The target was an Arm DNA-binding domain-containing protein from an unclassified Flavobacterium.

Target sequence: MLKVIFCQKSDRVNKNGESPIYARLSYNDKQISMSTGQAISKERWASTNNLRNQLKIEKEIIIKNLLDLFQLNAAKKFTELFRIDPEVNLQLLKAELTGKVKID

Starting minibinder sequence: DDDDDDDDDDDDDDYYEIIYNAMQFLRDVYSGKGSSREEAIDRAFDLANRLKKILSSKDSELSSLALRLATKIYYAAKRLHEEEALQ

Co-folded model of the target and the binder:
């Protein structure tokens, strides 16, 4: 089954002191990384245990919800690809999640 | 492919348009109208990100509205996923 883990690329920092959150998608000993479109400071990422603890800050609640949606969408698109070919191509999955490739 | 995906967004000048679009999105989802489920989920991501920027506003009315709309957008999109999973 598809495994989705959210990670932070702390070597990139935006103008608000935040670093991007990336998703690592893994299947059959293969993996790929892609942007989630979310960013948070390194300090907040660590102190919230990767947004897994109870959240009090409104912005972090929204970010957590968007990460949950990302995971749900990734699982759904993976299932669709798996029905076509059980050897799911993670680059194709990434392209569908970013909207760069559309399957009729 | 590890590029920033948010390098030049609107800052503060379109708050009311963002709110309008979020309300229109919710109306479309709950009426069953409009685009594919995939397109609706992409719009949910975009709208919630834009609403997130309004949380920085010092206008407490706008900030409160933005949180409520973003939360409703999350549950609407989650509902679309759950309905498909039940099929």
């Amino acid at each position: 089954m598809l495994k989705v883990i959210f990670c932070q690329k702390s070597d990139r920092v935006n103008k608000n002191g935040e670093s991007p959150i990336y998703a690592r998608l893994s299947y059959n000993d293969k993996q790929i990384s892609m942007s989630t479109g979310q960013a948070i400071s390194k300090e907040r990422w660590a102190s919230t245990n990767n947004l897994r603890n109870q959240l009090k800050i409104e912005k972090e609640i929204i970010i957590k919800n968007l990460l949950d949606l990302f995971q749900l969408n990734a699982a759904k698109k993976f299932t669709e690809l798996f029905r076509i070919d059980p050897e799911v191509n993670l680059q194709l999955l990434k392209a569908e999640l970013t909207g760069k490739v559309k399957i009729d | 492919d590890d590029d920033d995906d948010d390098d030049d967004d609107d800052d503060d000048d379109d708050y009311y348009e963002i709110i309008y679009n979020a309300m229109q999105f919710l109306r479309d989802v709950y009426s069953g109208k409009g685009s594919s489920r995939e397109e609706a989920i992409d719009r949910a991501f975009d709208l919630a990100n834009r609403l997130k920027k309004i949380l920085s506003s010092k206008d407490s009315e706008l900030s409160s509205l933005a949180l409520r709309l973003a939360t409703k957008i999350y549950y609407a999109a989650k509902r679309l996923h759950e309905e498909e999973a039940l099929q």

All structures and binding effects described here were computed rather than measured, and the predictions may be mistaken.

In the first round, a change was made to the binder: Ala70→Ser. The predicted outcome for binding was a decline. Ala70, in the binder's third helix, had rested against the target's Ile62, and the variant could not be placed reliably on the target. A hydroxyl next to a nonpolar side chain may be costly unless it finds a hydrogen-bonding partner. The starting design remained the parent sequence.

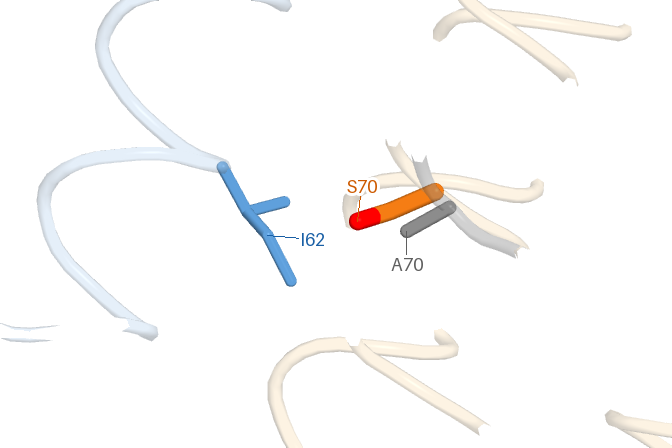
Ala70→Ser beside the target's Ile62, overlaid on the parent pose, with the old side chain gray, the new one orange and target residues blue. Dashes in these pictures mark polar contacts in a single prediction; the text counts only contacts that most of the models share.

Lys52→Leu with Tyr74→Arg, in round two, was predicted to be unfavorable. Lys52, in the second helix, had hydrogen-bonded to the target's Gln38 while lying against Lys59 and Ile62. Tyr74, in the third, had covered the target's Asn65 and Asp68. Leucine cannot make that hydrogen bond, and arginine lacks an aromatic ring, but no dependable model of the complex emerged to show which mattered. Neither was kept.

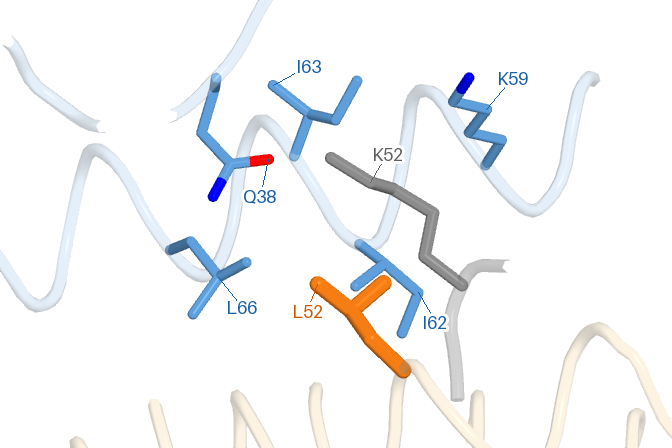
Lys52→Leu near the target's Gln38, Lys59 and Ile62.

What Asp3→Thr, Phe45→Gln and Glu84→Lys produced in round three was weaker predicted binding. Asp3 lay in a loop with no lasting hold on the target. Phe45, in the second helix, had nestled among the target's Leu66, Leu69 and Phe70, a nonpolar patch unlikely to suit an amide. Glu84, late in the third helix, had formed a salt bridge with the target's Lys76, which a lysine would be expected to repel. The variant's position was uncertain, and all three were discarded.

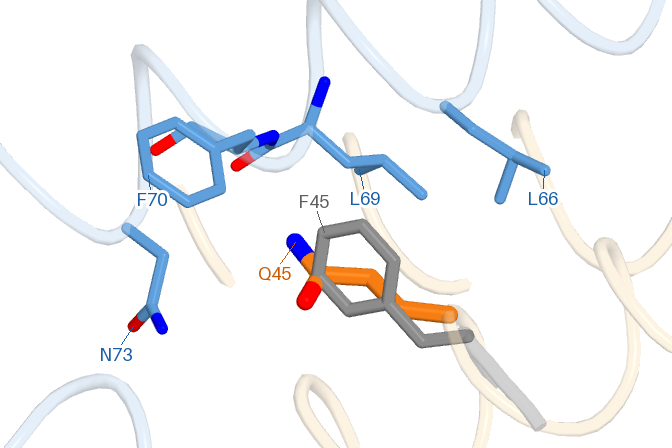
Phe45→Gln overlaid on the parent pose, by the target's Leu66, Leu69 and Phe70.

Round four's Phe45→Leu and Tyr74→Arg likely made a poorer binder than the parent sequence, according to the prediction. Leucine preserved the nonpolar character of position 45 but offered less surface than a ring to the target's Leu66, Leu69 and Phe70. No binding mode could be trusted, and since Arg74 had also appeared in round two, the decline could not be pinned on the leucine. The pair was dropped.

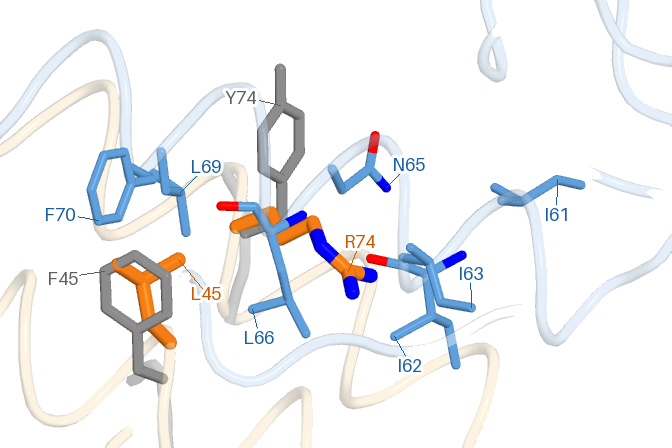
Phe45→Leu and Tyr74→Arg overlaid on the parent pose, near the target's Asn65, Leu66, Leu69 and Phe70.

Two changes were made in round five: Leu55→Ala and Glu84→Leu. The computed outcome was a decline. Leu55, in the second helix, had fitted against the target's Glu58, Lys59 and Ile62, a span that alanine is probably too short to fill. Leu84 gave up the charge that had paired with the target's Lys76. Either could explain why the modelled complex was unreliable, and the parent sequence stood.

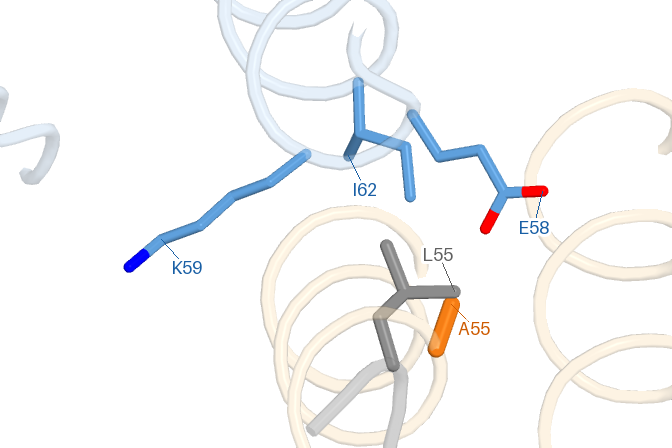
Leu55→Ala overlaid on the parent pose, facing the target's Glu58, Lys59 and Ile62.

Ala48→Lys, in round six, was unfavorable for predicted binding. The methyl group of Ala48, in the second helix, had met the target's Leu66. The lysine variant found no convincing placement, plausibly because it forced a long, charged side chain into a close nonpolar contact. Alanine was retained.

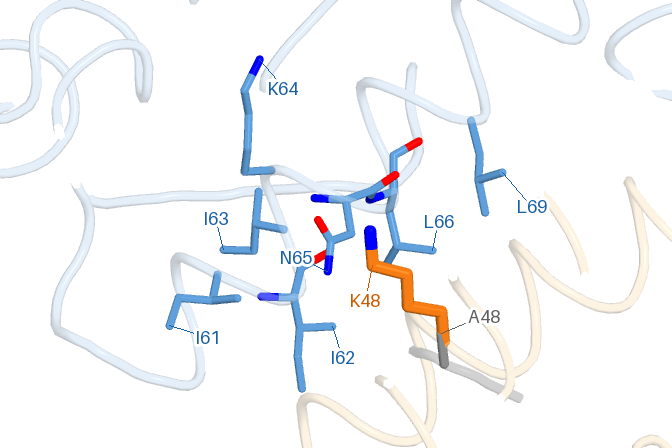
Ala48→Lys overlaid on the parent pose, near the target's Ile62, Leu66 and Leu69.

What Leu67→Val and Ala70→Ser produced in round seven was much tighter predicted binding. Leu67, in the third helix, had contacted the target's Glu58 and Ile62, and valine reached Ile61 as well. Ser70 stayed against Ile62 and hydrogen-bonded to the target's Asn65. The whole binder shifted, bringing its Ile41 against the target's Leu72 and Lys76, and its Asn49 against Leu66. In exchange, its Lys52, Ala77 and Glu84 lost close packing with the target's Lys59, Leu69 and Lys76, respectively.

Ser70 alone had been unfavorable, so its effect depended on its neighbor. The shorter valine may have let the helix settle where the hydroxyl could find a partner, although valine was never tested by itself. The double variant became the parent sequence.

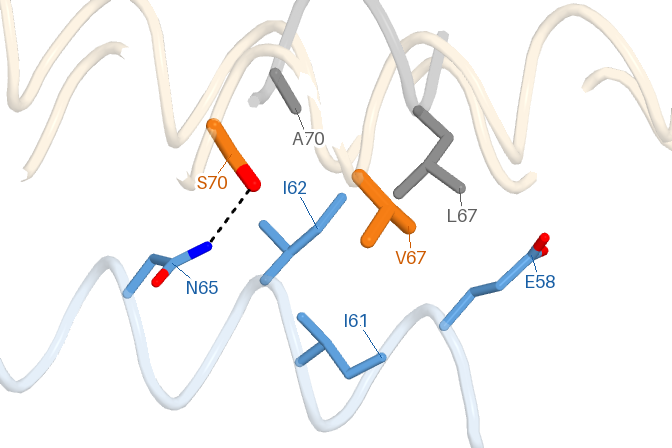
Leu67→Val and Ala70→Ser against the target's Glu58, Ile61, Ile62 and Asn65.

With Asp42→Ser, Ala66→Val and Glu84→Arg, round eight gave what was predicted to be a poorer binder than the parent sequence. Before and after, binder positions 42 and 66 only grazed the target's Asn73 and Ile62, respectively. Arg84 lost the salt bridge to the target's Lys76, and the binder's Ser70 slipped off Ile62. The charge reversal was a plausible but unproven cause, and the set was rejected.

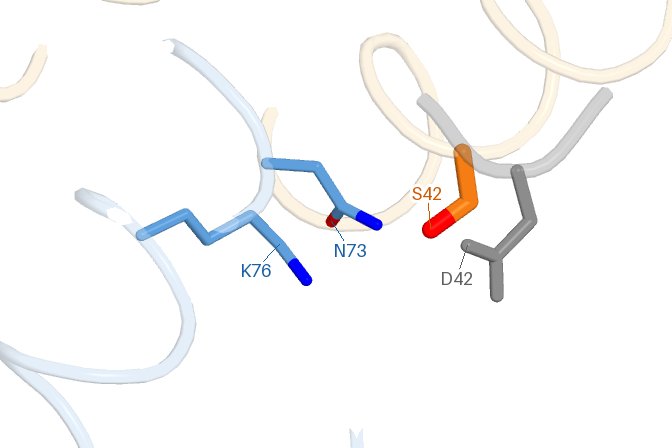
Asp42→Ser near the target's Asn73 and Lys76.

A single change was made in round nine: Glu38→Ser. Predicted binding was essentially unchanged. This binder loop residue had leaned on the target's Lys76 and formed a salt bridge with Lys77, but it also lay near the like charge of Glu80. Serine merely brushed Lys76 and Glu80, so the lost attraction and the relieved repulsion may have cancelled. Glutamate stayed.

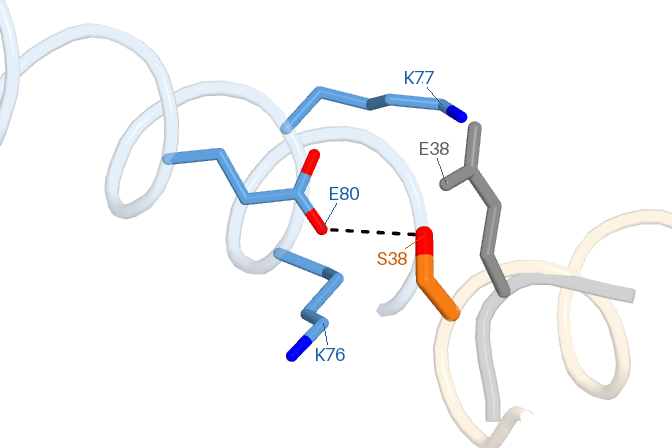
Glu38→Ser near the target's Lys76, Lys77 and Glu80.

Leu55→Met with Ser64→His, in round ten, was computed to be strongly unfavorable. Methionine met the same target residues as leucine had, Glu58, Lys59 and Ile62, while His64 in the third helix turned a glancing contact with Glu58 into a hydrogen bond. These contacts did not explain so large a decline. Neither substitution was adopted.

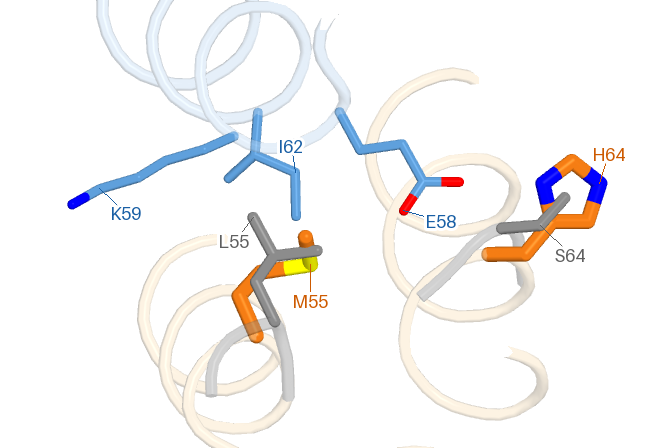
Leu55→Met and Ser64→His by the target's Glu58, Lys59 and Ile62.

What Leu55→Lys produced in round eleven was far weaker predicted binding. The variant had no credible placement on the target. Lysine might have paired with the target's Glu58, but it also brought a positive charge toward Lys59 and the nonpolar Ile62. Together with the less clear-cut alanine and methionine rounds, this suggested that the site favored leucine's branched, nonpolar shape, which was kept.

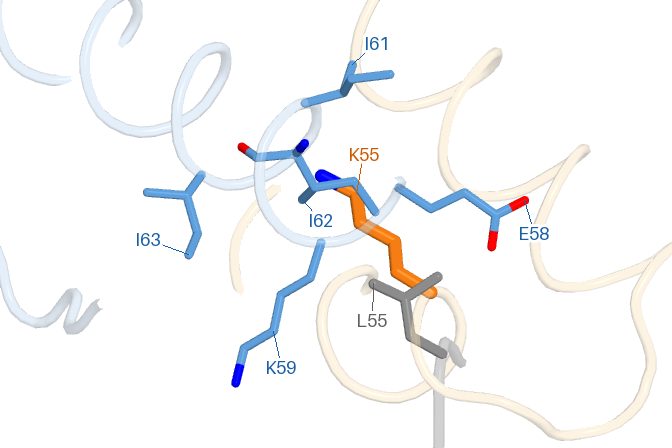
Leu55→Lys overlaid on the parent pose, near the target's Glu58, Lys59 and Ile62.

Ala22→Ser and Phe45→Tyr, in round twelve, likely made a better binder than the parent sequence, as modelled. Position 22, in the first helix, had no persistent target contact in either form. Tyr45 kept the ring against the target's Leu66, Leu69 and Phe70, and added hydrogen bonds to Gln38 and the backbone of Thr36. Unlike glutamine or leucine, it supplied both an aromatic surface and a polar tip. That offered a reasonable explanation, though the serine's share was not separated out, and both were carried forward.

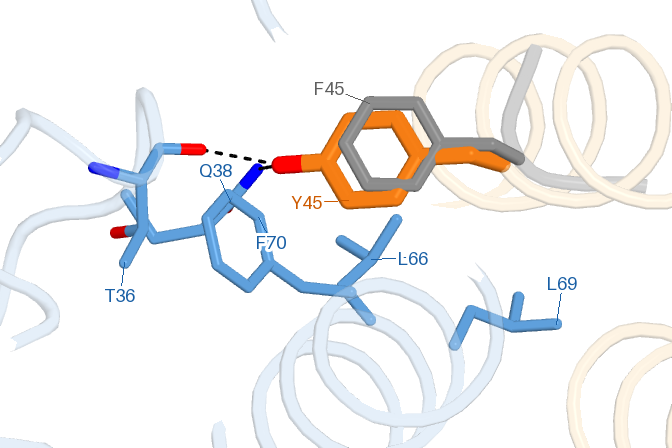
Phe45→Tyr among the target's Thr36, Gln38, Leu66, Leu69 and Phe70.

In round thirteen, one change was made: Ala48→Val. The predicted outcome was an improvement. Where alanine had reached only the target's Leu66, valine touched Leu69 too. The binder's Glu38 and His81 also settled against the target's Lys76 and Ala75, respectively. Set beside the lysine result, this suggested room for a little more bulk, provided it was compact and nonpolar. Val48 joined the parent sequence.

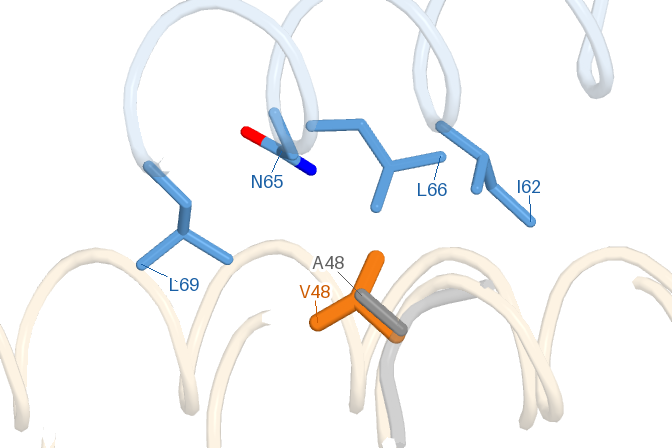
Ala48→Val beside the target's Leu66 and Leu69.

Tyr74→His with Lys78→Arg, in round fourteen, was predicted to be unfavorable. His74 retained tyrosine's contacts with the target's Asn65, Asp68 and Leu69 and added a hydrogen bond to Asn65. Arg78, a helical turn away, only skimmed the target's Asp68 and Leu72, much as lysine had skimmed Leu72. The binder's Tyr45 gained contact with the target's Leu69, but its Glu38 lost the bridge to Lys77 and its His81 left Ala75. The smaller, more polar ring may have covered the surface less well, though its effect was not isolated. Both were set aside.

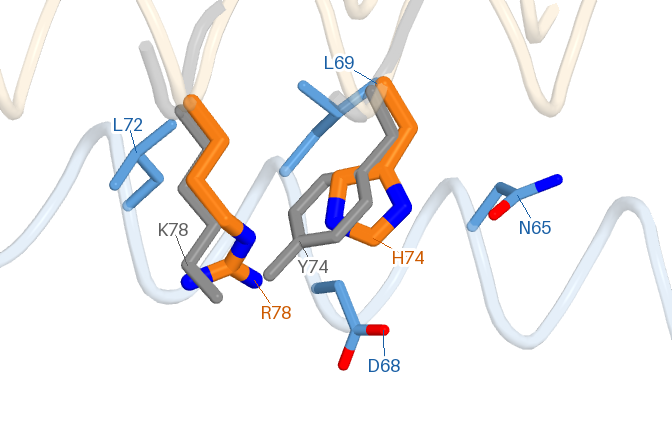
Tyr74→His and Lys78→Arg along the target's Asn65, Asp68, Leu69 and Leu72.

What Arg37→Pro and Lys52→Ala produced in round fifteen was much weaker predicted binding. Proline removed a faint contact between the binder's loop and the target's Lys76. Ala52 still touched the target's Ile62 but could not hydrogen-bond to Gln38. The binder's Tyr45 lost its own bond to Gln38, and its Ser70 parted from Ile62. As with Leu52 earlier, the missing polar tip may have mattered, although proline could also have distorted the loop. The parent sequence was unchanged.

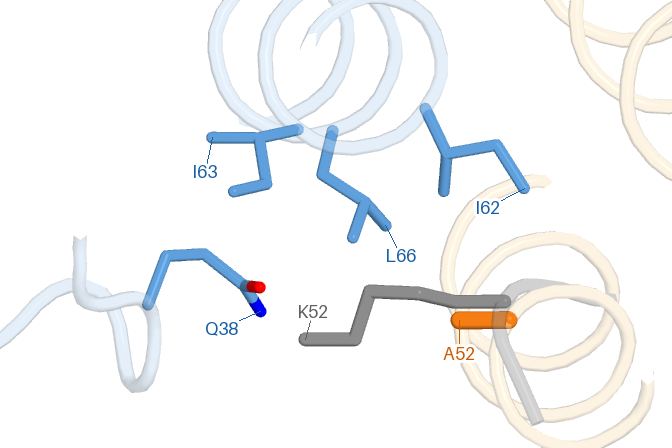
Lys52→Ala near the target's Gln38 and Ile62.

Round sixteen's Asp42→Glu, Asn49→Leu and Ser63→Arg likely gave a better binder than the parent sequence, by the prediction. In the second helix, Asp42 had rested on the target's Lys100, whereas the longer glutamate formed a salt bridge with Lys77. Leu49 traded asparagine's hydrogen bond to the target's Gln38 for nonpolar contact with Leu66. In the third helix, Ser63 had scarcely reached the target's Glu58, but arginine lay along it and paired with its charge.

The binder's Tyr45 and Tyr74 gained contact with the target's Leu69 and Leu72, respectively, while its Glu38 withdrew from Lys76, Lys77 and Glu80. Complementary charges on either side of a fuller nonpolar center could account for the gain, with no single substitution clearly responsible. All three were kept.

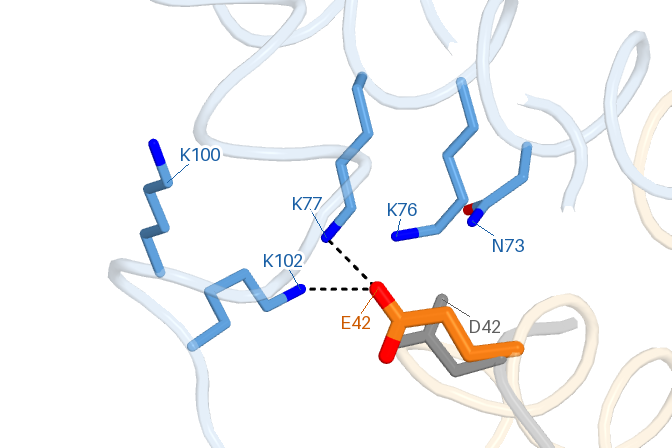
Asp42→Glu near the target's Lys76, Lys77 and Lys100.

The change made in round seventeen was Tyr74→Gln. The computed outcome was a steep decline. Glutamine still met the target's Asn65, Asp68 and Leu69 but no longer reached Leu72. This lone substitution suggested that the breadth of the tyrosine ring mattered, in agreement with the rounds containing arginine or histidine here. Tyr74 remained.

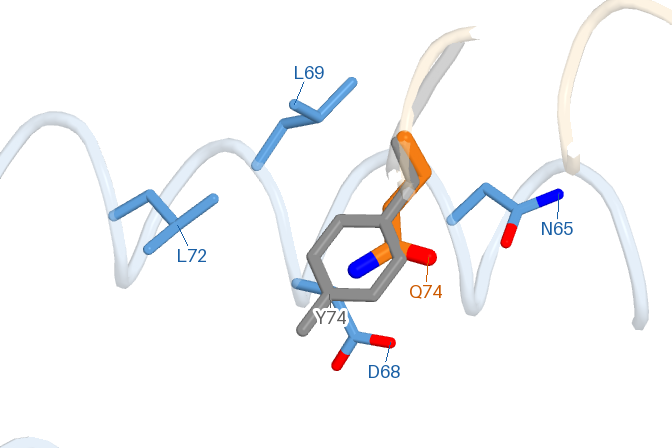
Tyr74→Gln facing the target's Asn65, Asp68, Leu69 and Leu72.

Glu38→Ser, revisited in round eighteen, had no appreciable predicted effect. The glutamate now only grazed the target's Lys76, and serine made similarly faint contact with Lys76 and Glu80. With the binder's Glu42 engaging Lys77, there was apparently little to lose. The substitution was not adopted.

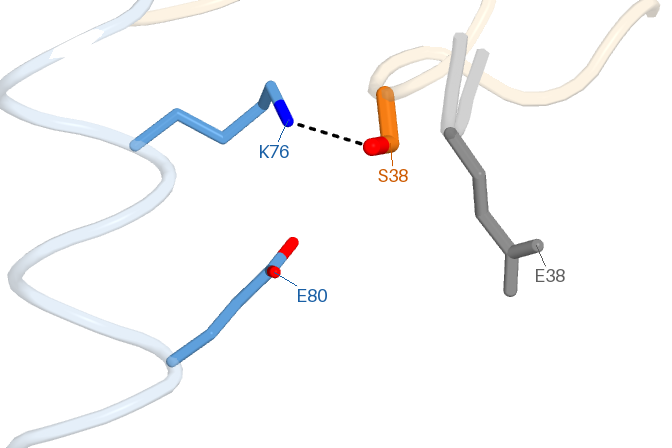
Glu38→Ser beside the target's Lys76 and Glu80.

What Asp8→Glu and Ser57→Thr produced in round nineteen was practically unaltered predicted binding. Both were conservative substitutions in binder loops that made no sustained contact with the target before or after. The binder's Ser70 regained contact with the target's Ile62, without evident benefit, and the parent sequence was retained.

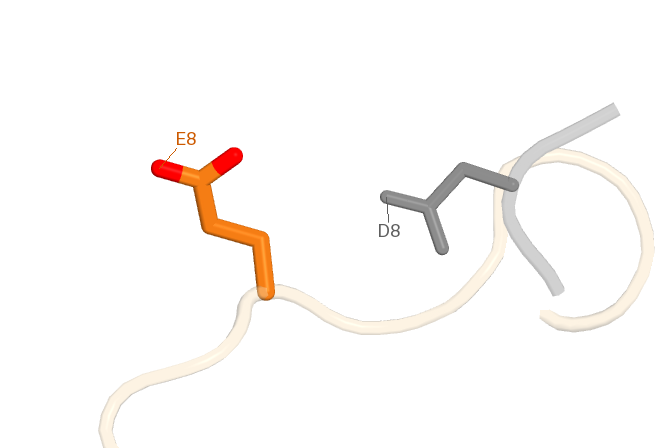
Asp8→Glu, with the earlier binder overlaid on the new pose and no target residue near enough to draw.

The best design overall was the one from round sixteen, carrying Ala22→Ser, Asp42→Glu, Phe45→Tyr, Ala48→Val, Asn49→Leu, Ser63→Arg, Leu67→Val and Ala70→Ser. It was predicted to bind far better than the starting design, through a confidently modelled interface.

Final sequence: DDDDDDDDDDDDDDYYEIIYNSMQFLRDVYSGKGSSREEAIERAYDLVLRLKKILSSKDSELRSLAVRLSTKIYYAAKRLHEEEALQ

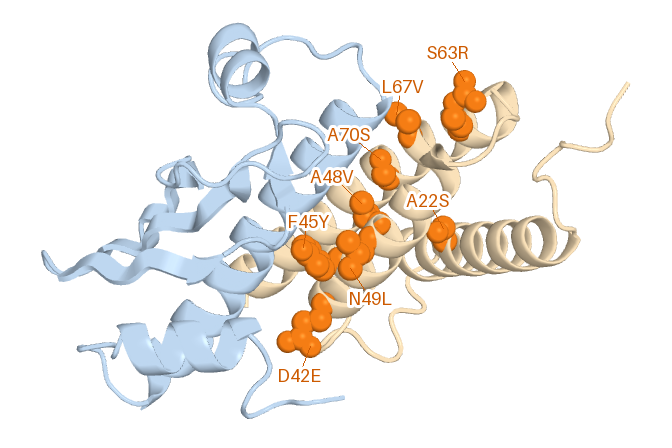
The final complex, with the target pale blue, the binder pale orange and the side chains that differ from the start shown as orange spheres.

The predictions favored a binder whose second and third helices covered the target's helical face from Glu58 to Lys77. At the center, the target's Leu66 and Leu69 were best served by an aromatic ring at binder position 45 and aliphatic side chains at 48 and 49. Tyr45 also hydrogen-bonded to the backbone of the target's Thr36, although its bond to Gln38 was absent from the final model. Around the target's Ile62, the preferred binder residues were Leu55 and Val67, the latter paired with Ser70. A broad tyrosine at binder position 74 stretched from the target's Asn65 to Leu72, where the binder's Ile41 and His81 added cover.

Polar groups were favored where they had a partner: the binder's Lys52 with the target's Gln38, Ser70 and Thr71 with Asn65, Arg63 with Glu58, and Glu42 with Lys77. The predictions argued against lysine at binder positions 48 and 55, smaller or more polar replacements for Tyr74, and Ser70 beside the original Leu67. Less directly, they discouraged losing the ring at 45, the lysine at 52 or the negative charge at 84. The substitutions at loop positions 8, 38 and 57 made little difference, and an added hydrogen bond did not by itself ensure tighter predicted binding.